A binder for this site on the DsrE/DsrF-like family protein from Eubacteriales faces mixed chemistry: hydrophobic side chains on helices lie beside hydroxyl-rich loops and charges of both signs. Covering the former means displacing water from the latter, which then need new partners.

Target sequence: MELMKVVFHINEIDKWKTVLANTNNFIKDIGKENVKVEIVANGAAVLIFATSDQNKKNIEIDEISRLSTIGVKINLCKNSLIGFDINDTTLPEYTEVVPSAITKLVKLQMEGYAYIKP

Starting nanobody (VHH): EVQLLESGGGEVQPGGSLRLSCAASGFTGRTVAMSWYRQAPGKQREWVSEIYSNGFTLYAESVKGRFTISRDNAKNTLYLQMSSLRAEDTAVYYCAKLDLTRGGQYLRHWGQGTLVTVKP

The predicted pose of the binder on its target:
């Protein structure tokens, strides 16, 4: 089976639950050995790592961490982090800070990733 | 030393409104966010709302559409406008302030709380 590549774009914090569910369904449908998945978050979506809503967001943060251990790449927009005064050193080590979400999204699509924004 | 003093709590009928205030004084760095939490009797403290330094706001699902967080930077005061109050909103409400120190560490400061009672 040829490798299926997808990038999920999130720019709202409330969309994480949907994107995580979509990611799990895709991996389940195709098999983890046959996919490459990246998530690119910008705007308020980066607040998932800074929010004080521990009861709601801890479930989603734990799922993001689990997905990273099976190869899902988690990209955070530097410009968005700066806009919320989020210090990079406080982010989980599995995250990658990219200079621009838009540039990362374009580069992934040029590499054959399907673009999905739920 | 940062000090947070909540006020505006009280007793109210269901469907009523209250405005909570939190006066902040002192500083330990740059304020990243200010938040409201609440703790009902016998329950764990839960997050209610927060406002970031750039003005972006977040709300718990249970209060969306009924509560509005705001800040007056000139008075260094955080507000929570509560409307359409329900019995389940009864709790001690706490103000919290998240600062980023010059050393790159986050510090969270807590107020003493103000009681909101919504009569059955």

All structures and outcomes here are computational predictions, untested by experiment. Residues are numbered sequentially along each chain, not by an antibody scheme.

Step 1, Y52F/F56Y/L58R in CDR2, ranks higher than the start and becomes the best design so far. Binder Phe52, now without a hydroxyl, keeps target Leu47 and trades Phe84 for Ala50, while binder Tyr56 covers target Ala44, Leu47 and Phe84 as phenylalanine did. Binder Arg58 retains leucine's contact with target Ile13 and adds salt bridges to Asp14 and Asp53 and a hydrogen bond to Thr51, though it lies against the positive Lys56. These polar partners may explain the gain, but no edit is isolated.

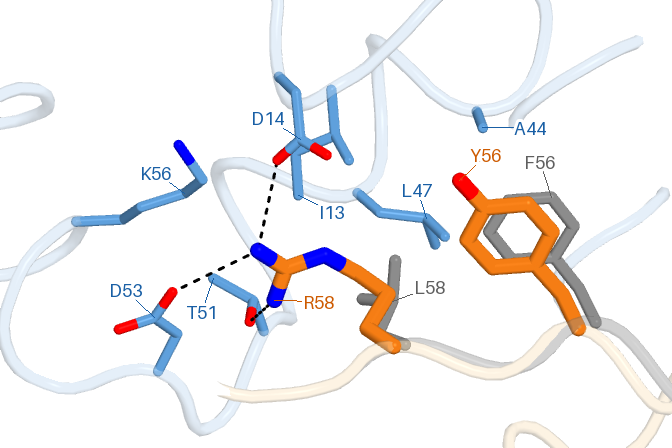
L58R and F56Y near target Ile13, Asp14, Leu47 and Asp53, with old side chains gray, new ones orange and target residues blue. Throughout, dashed lines are the polar contacts of just the one model drawn; the text counts only contacts that most of the models share.

Step 2, V32Y/E50L/Y56V, ranks far lower, and the model cannot place the binder reliably. Binder Glu50 had hydrogen-bonded to target Thr51 and Ser52, which a leucine side chain cannot do. The binder also loses its ring at 56 and gains bulk at CDR1 position 32, where valine only grazed target Phe84 and Asp85.

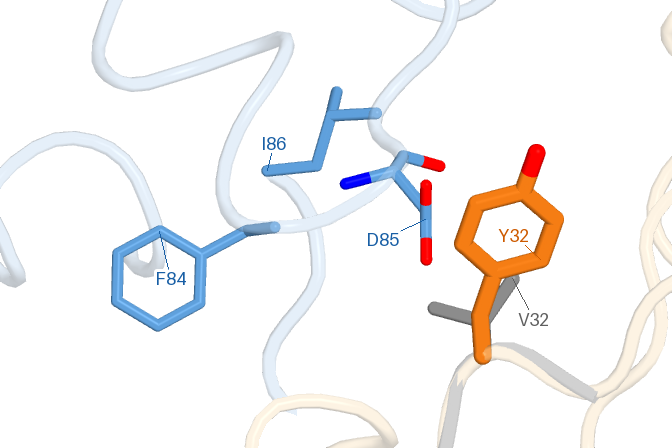
V32Y overlaid on the earlier pose, beside target Phe84, Asp85 and Ile86.

Step 3, E50T/F52I, is much less likely to bind, by the model, and yields no dependable complex. Threonine may be too short to replace glutamate's bonds to target Thr51 and Ser52, and isoleucine lacks the flat face that met target Leu47 and Ala50.

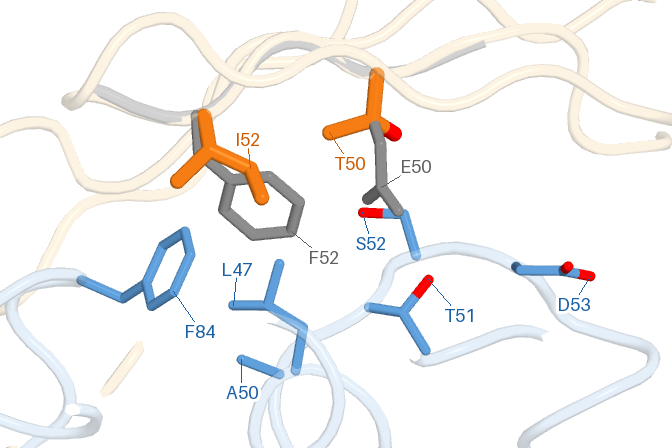
E50T and F52I overlaid on the earlier pose, with target Leu47, Ala50, Thr51 and Ser52.

In step 4, F52I/G104H ranks far lower, its placement again uncertain. Keeping binder Glu50 is not enough here. The cause could be the missing ring at 52, or a side chain at CDR3 position 104, where glycine skimmed target Thr89 and Thr90.

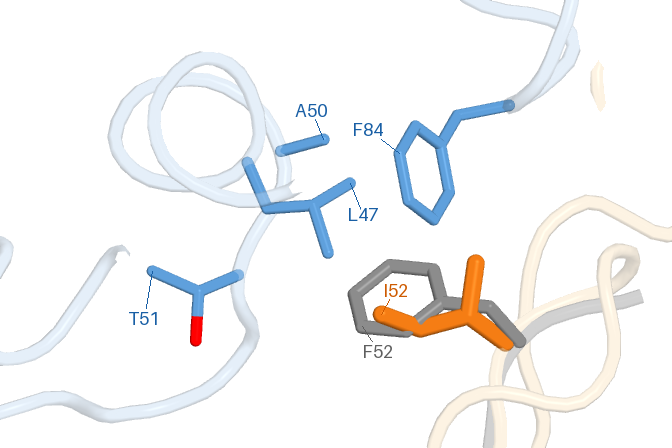
F52I overlaid on the earlier pose, among target Leu47, Ala50, Thr51 and Phe84.

Step 5, M34W/Y56I/Q105Y, is predicted to weaken binding greatly, leaving no trustworthy pose. Of the replaced binder residues, only Tyr56 had steady contacts, with target Ala44, Leu47 and Phe84. Isoleucine may cover that patch poorly, or tryptophan at 34 may disturb the nanobody's own packing.

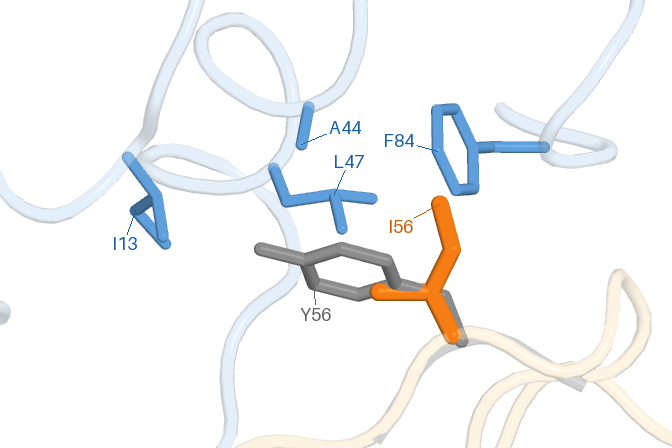
Y56I overlaid on the earlier pose, facing target Ala44, Leu47 and Phe84.

With N54Y/Y56H/G104H, step 6 falls far down the ranking and has no settled placement. Binder Asn54 had hydrogen-bonded to the backbone of target Gly83 and rested against Phe84. Tyrosine is probably too long for that bond, and histidine at 56 offers a smaller, more polar ring.

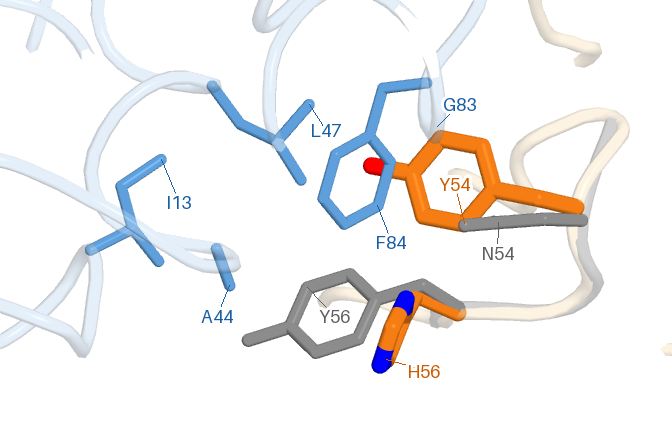
N54Y and Y56H overlaid on the earlier pose, near target Ala44, Leu47, Gly83 and Phe84.

Step 7, Y56R/Y106F, makes binding much less likely, by the model, and the geometry is unresolved. In the earlier pose, arginine would bring a charge to the target's hydrophobic patch, while phenylalanine removes the CDR3 hydroxyl that bonded to target Thr90.

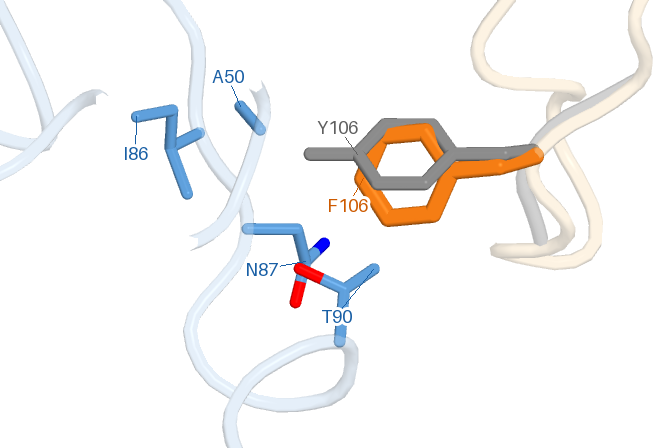
Y106F overlaid on the earlier pose, beside target Ile86, Asn87 and Thr90.

Step 8, F52V/N54K, ranks far lower, and the binder shifts. Its smaller Val52 holds target Leu47 but loses Ala50, and its Lys54 leaves target Gly83 and Phe84 for a faint contact with Asp14. The hydrogen bond from binder Ser53 to target Asp85 also goes, suggesting that the edited positions help seat CDR2.

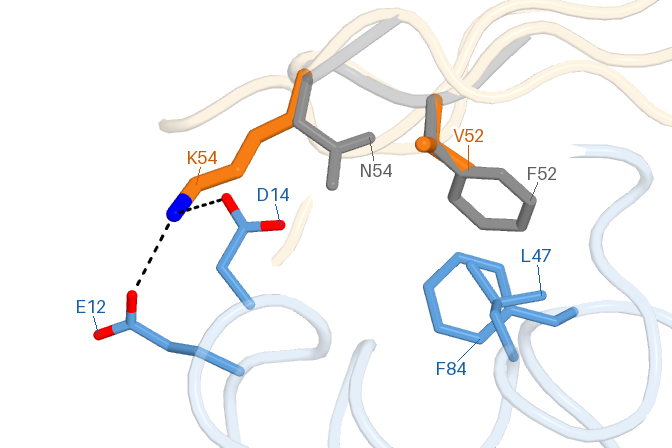
F52V and N54K with target Glu12, Asp14, Leu47 and Phe84, the old binder overlaid on the new pose.

For step 9, R30Y/E50W/S53R, predicted binding is much weaker, with no credible arrangement of the chains. Binder Arg30 and Ser53 had both met target Asp85. Tryptophan at 50 replaces a carboxylate suited to the hydroxyls of target Thr51 and Ser52 with a bulky ring that may crowd them.

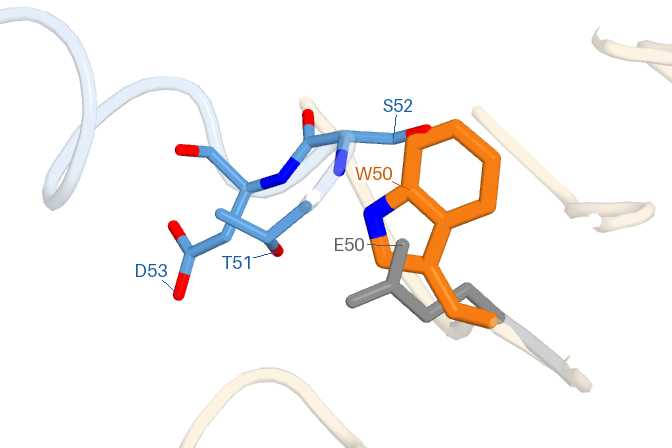
E50W overlaid on the earlier pose, against target Thr51, Ser52 and Asp53.

Step 10, R58L/R108L, ranks higher than the step 1 design and replaces it as the best design so far. Binder Leu58 keeps target Ile13, giving up arginine's polar bonds but also its closeness to target Lys56. In CDR3, Leu108 loses a hydrogen bond to target Ser52 and removes a positive charge near target Lys57. The binder's framework residues Tyr37 and Trp47 gain hydrogen bonds to that serine. Reduced repulsion may outweigh the lost bonds, though the edits cannot be separated.

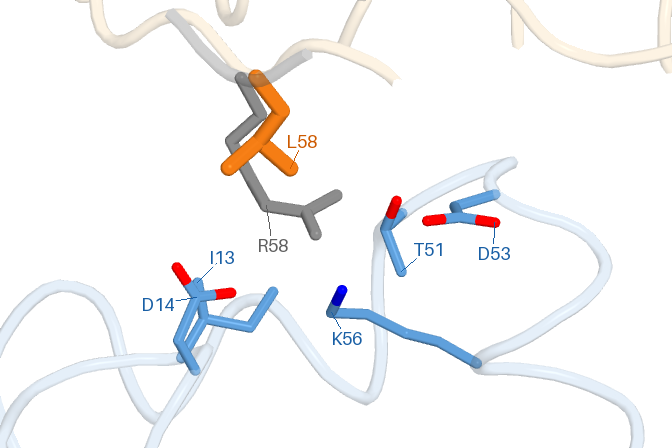
R58L among target Ile13, Asp14, Thr51, Asp53 and Lys56.

Step 11, L98I/G103D in CDR3, is predicted to weaken binding sharply, and the pose moves. Binder Ile98 only brushes target Ser52, where leucine sat snugly, and binder Asp103 loses glycine's backbone hydrogen bond to target Thr89. The newly gained framework bonds disappear too. Glycine may permit a loop shape that aspartate resists.

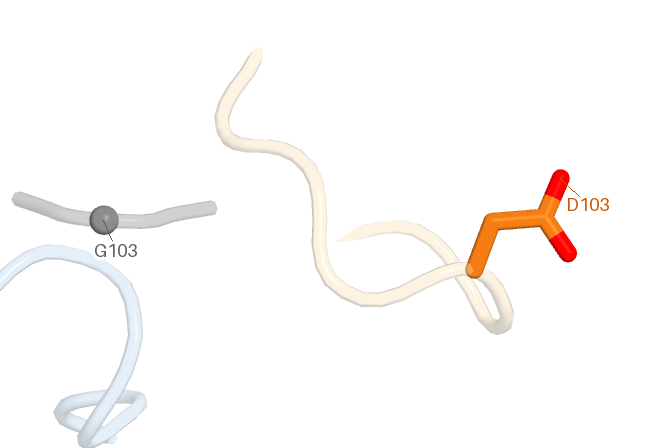
G103D with the old binder overlaid on the new pose and no target residue near enough to draw.

Step 12, Y56W/G104L, ranks lower. Binder Trp56 covers the same target residues as tyrosine. Binder Leu104 reaches target Phe49 and Pro92, but CDR3 loses its backbone hydrogen bonds to target Thr89 and Thr90, which the added hydrophobic contact may not repay.

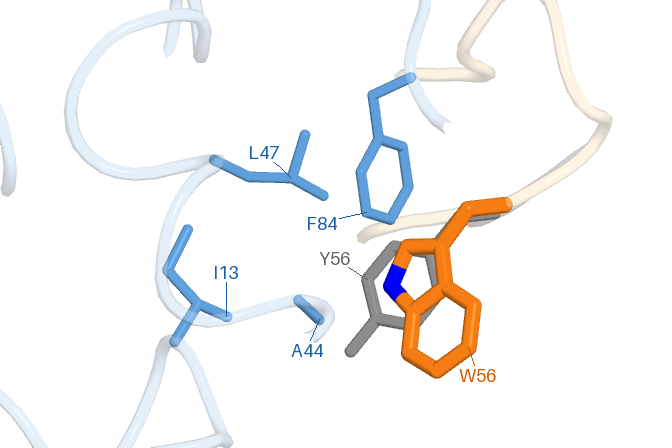
Y56W beside target Ile13, Ala44, Leu47 and Phe84.

In step 13, L58M/R102S/G103P is less likely to bind, by the model. Binder Met58 extends its contacts from target Ile13 to Thr51 and Lys56, while binder position 102 stays peripheral. Proline at 103, rigid and lacking an amide hydrogen, loses the backbone bond to target Thr89, a plausible cost.

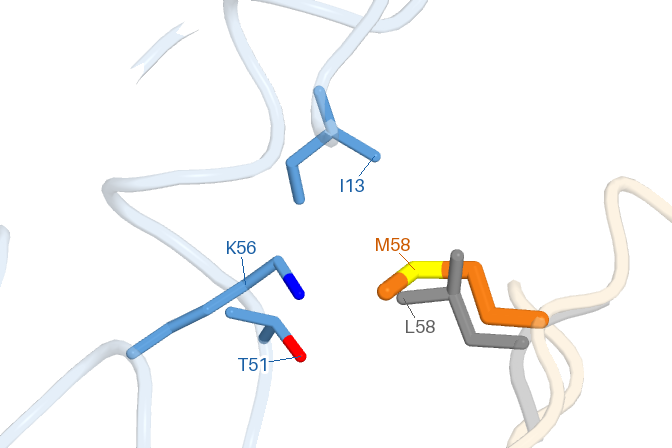
L58M with target Ile13, Thr51 and Lys56.

Step 14, L58R/Q105Y, is predicted to strengthen binding over step 10 and is carried forward. Binder Arg58 restores the salt bridges to target Asp14 and Asp53 and the bond to Thr51, despite nearby Lys56. Binder Tyr105 grazes target Thr90 as glutamine did, and its neighbor Tyr106 gains a hydrogen bond to target Gln54. This suggests that step 10 may have owed its gain to R108L, although neither step isolates position 58.

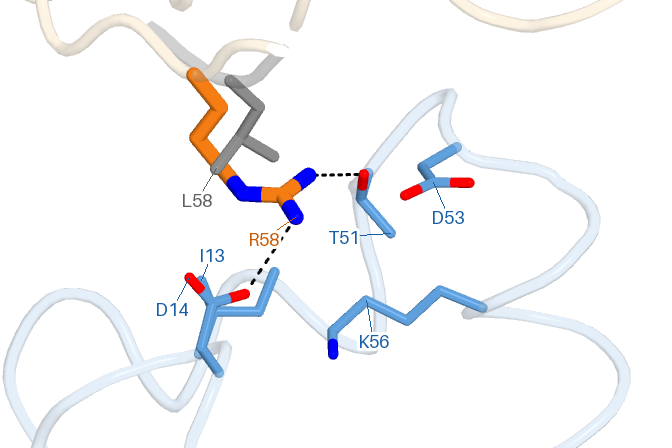
L58R among target Ile13, Asp14, Thr51, Asp53 and Lys56.

Step 15, V32I/R102S, ranks far below step 14. Binder Ile32 stays marginal beside target Asp85, and binder Ser102 loses arginine's faint contacts with target Thr89 and Thr90. Such small changes do not explain the drop. The effect may be indirect, since binder Ser35 and Leu98 lose their hold on target Ser52, and binder Leu100 on target Ala50.

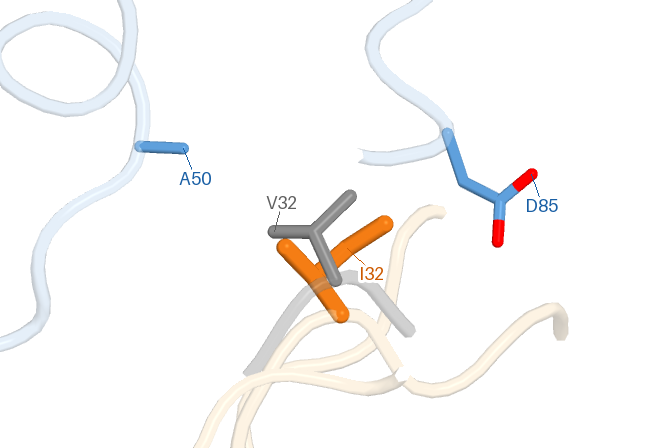
V32I near target Ala50 and Asp85.

Step 16, V32I/S53L, is much less likely to bind, by the model. Both new side chains only skim target Asp85, and the old ones were similarly marginal. Elsewhere, binder Ser35, Phe52 and Leu100 lose contacts with target Ser52, Thr51 and Ala50, respectively. The shared V32I may be displacing its neighbors, but it is never tested alone.

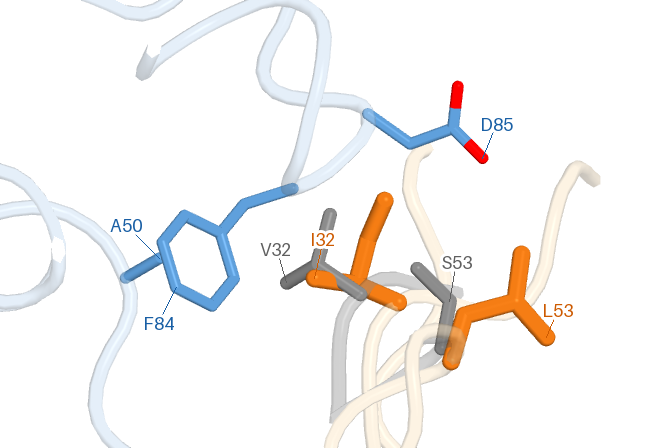
V32I and S53L near target Ala50, Phe84 and Asp85.

The best design overall comes from step 14. It carries Y52F/F56Y/L58R/Q105Y/R108L, ranks far above the start and has a confidently predicted interface.

Final sequence: EVQLLESGGGEVQPGGSLRLSCAASGFTGRTVAMSWYRQAPGKQREWVSEIFSNGYTRYAESVKGRFTISRDNAKNTLYLQMSSLRAEDTAVYYCAKLDLTRGGYYLLHWGQGTLVTVKP

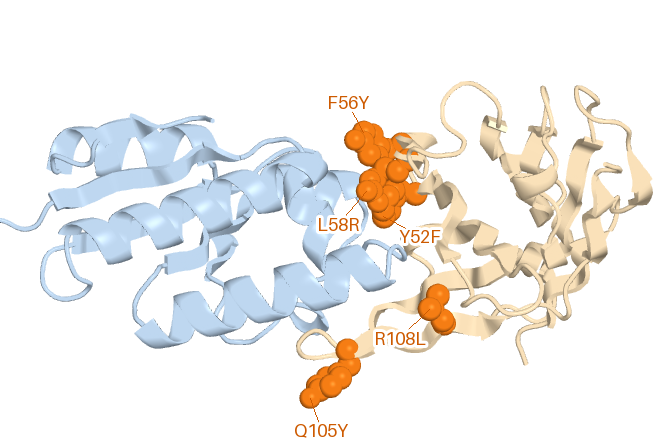
The final complex, with the target pale blue, the binder pale orange and side chains that differ from the start as orange spheres.

The predictions favor aromatic rings at binder positions 52 and 56, phenylalanine and tyrosine here, over the target's Ala44, Leu47, Ala50 and Phe84. Around them they favor matched polar groups: binder Glu50 at target Thr51 and Ser52, supported at that serine by binder Ser35, Tyr37 and Trp47; binder Asn54 at the backbone of target Gly83; and binder Arg58 at target Asp14 and Asp53, though leucine also serves at 58. In CDR3 they favor leucines at 98, 100 and 108, Tyr106 against target Gln54 and Lys57, and glycines at 103 and 104 for backbone pairing with target Thr89 and Thr90. They disfavor variants that replace binder Glu50, Asn54 or those glycines, remove either CDR2 ring, or enlarge binder Val32. Because every step combines edits, each preference remains an inference.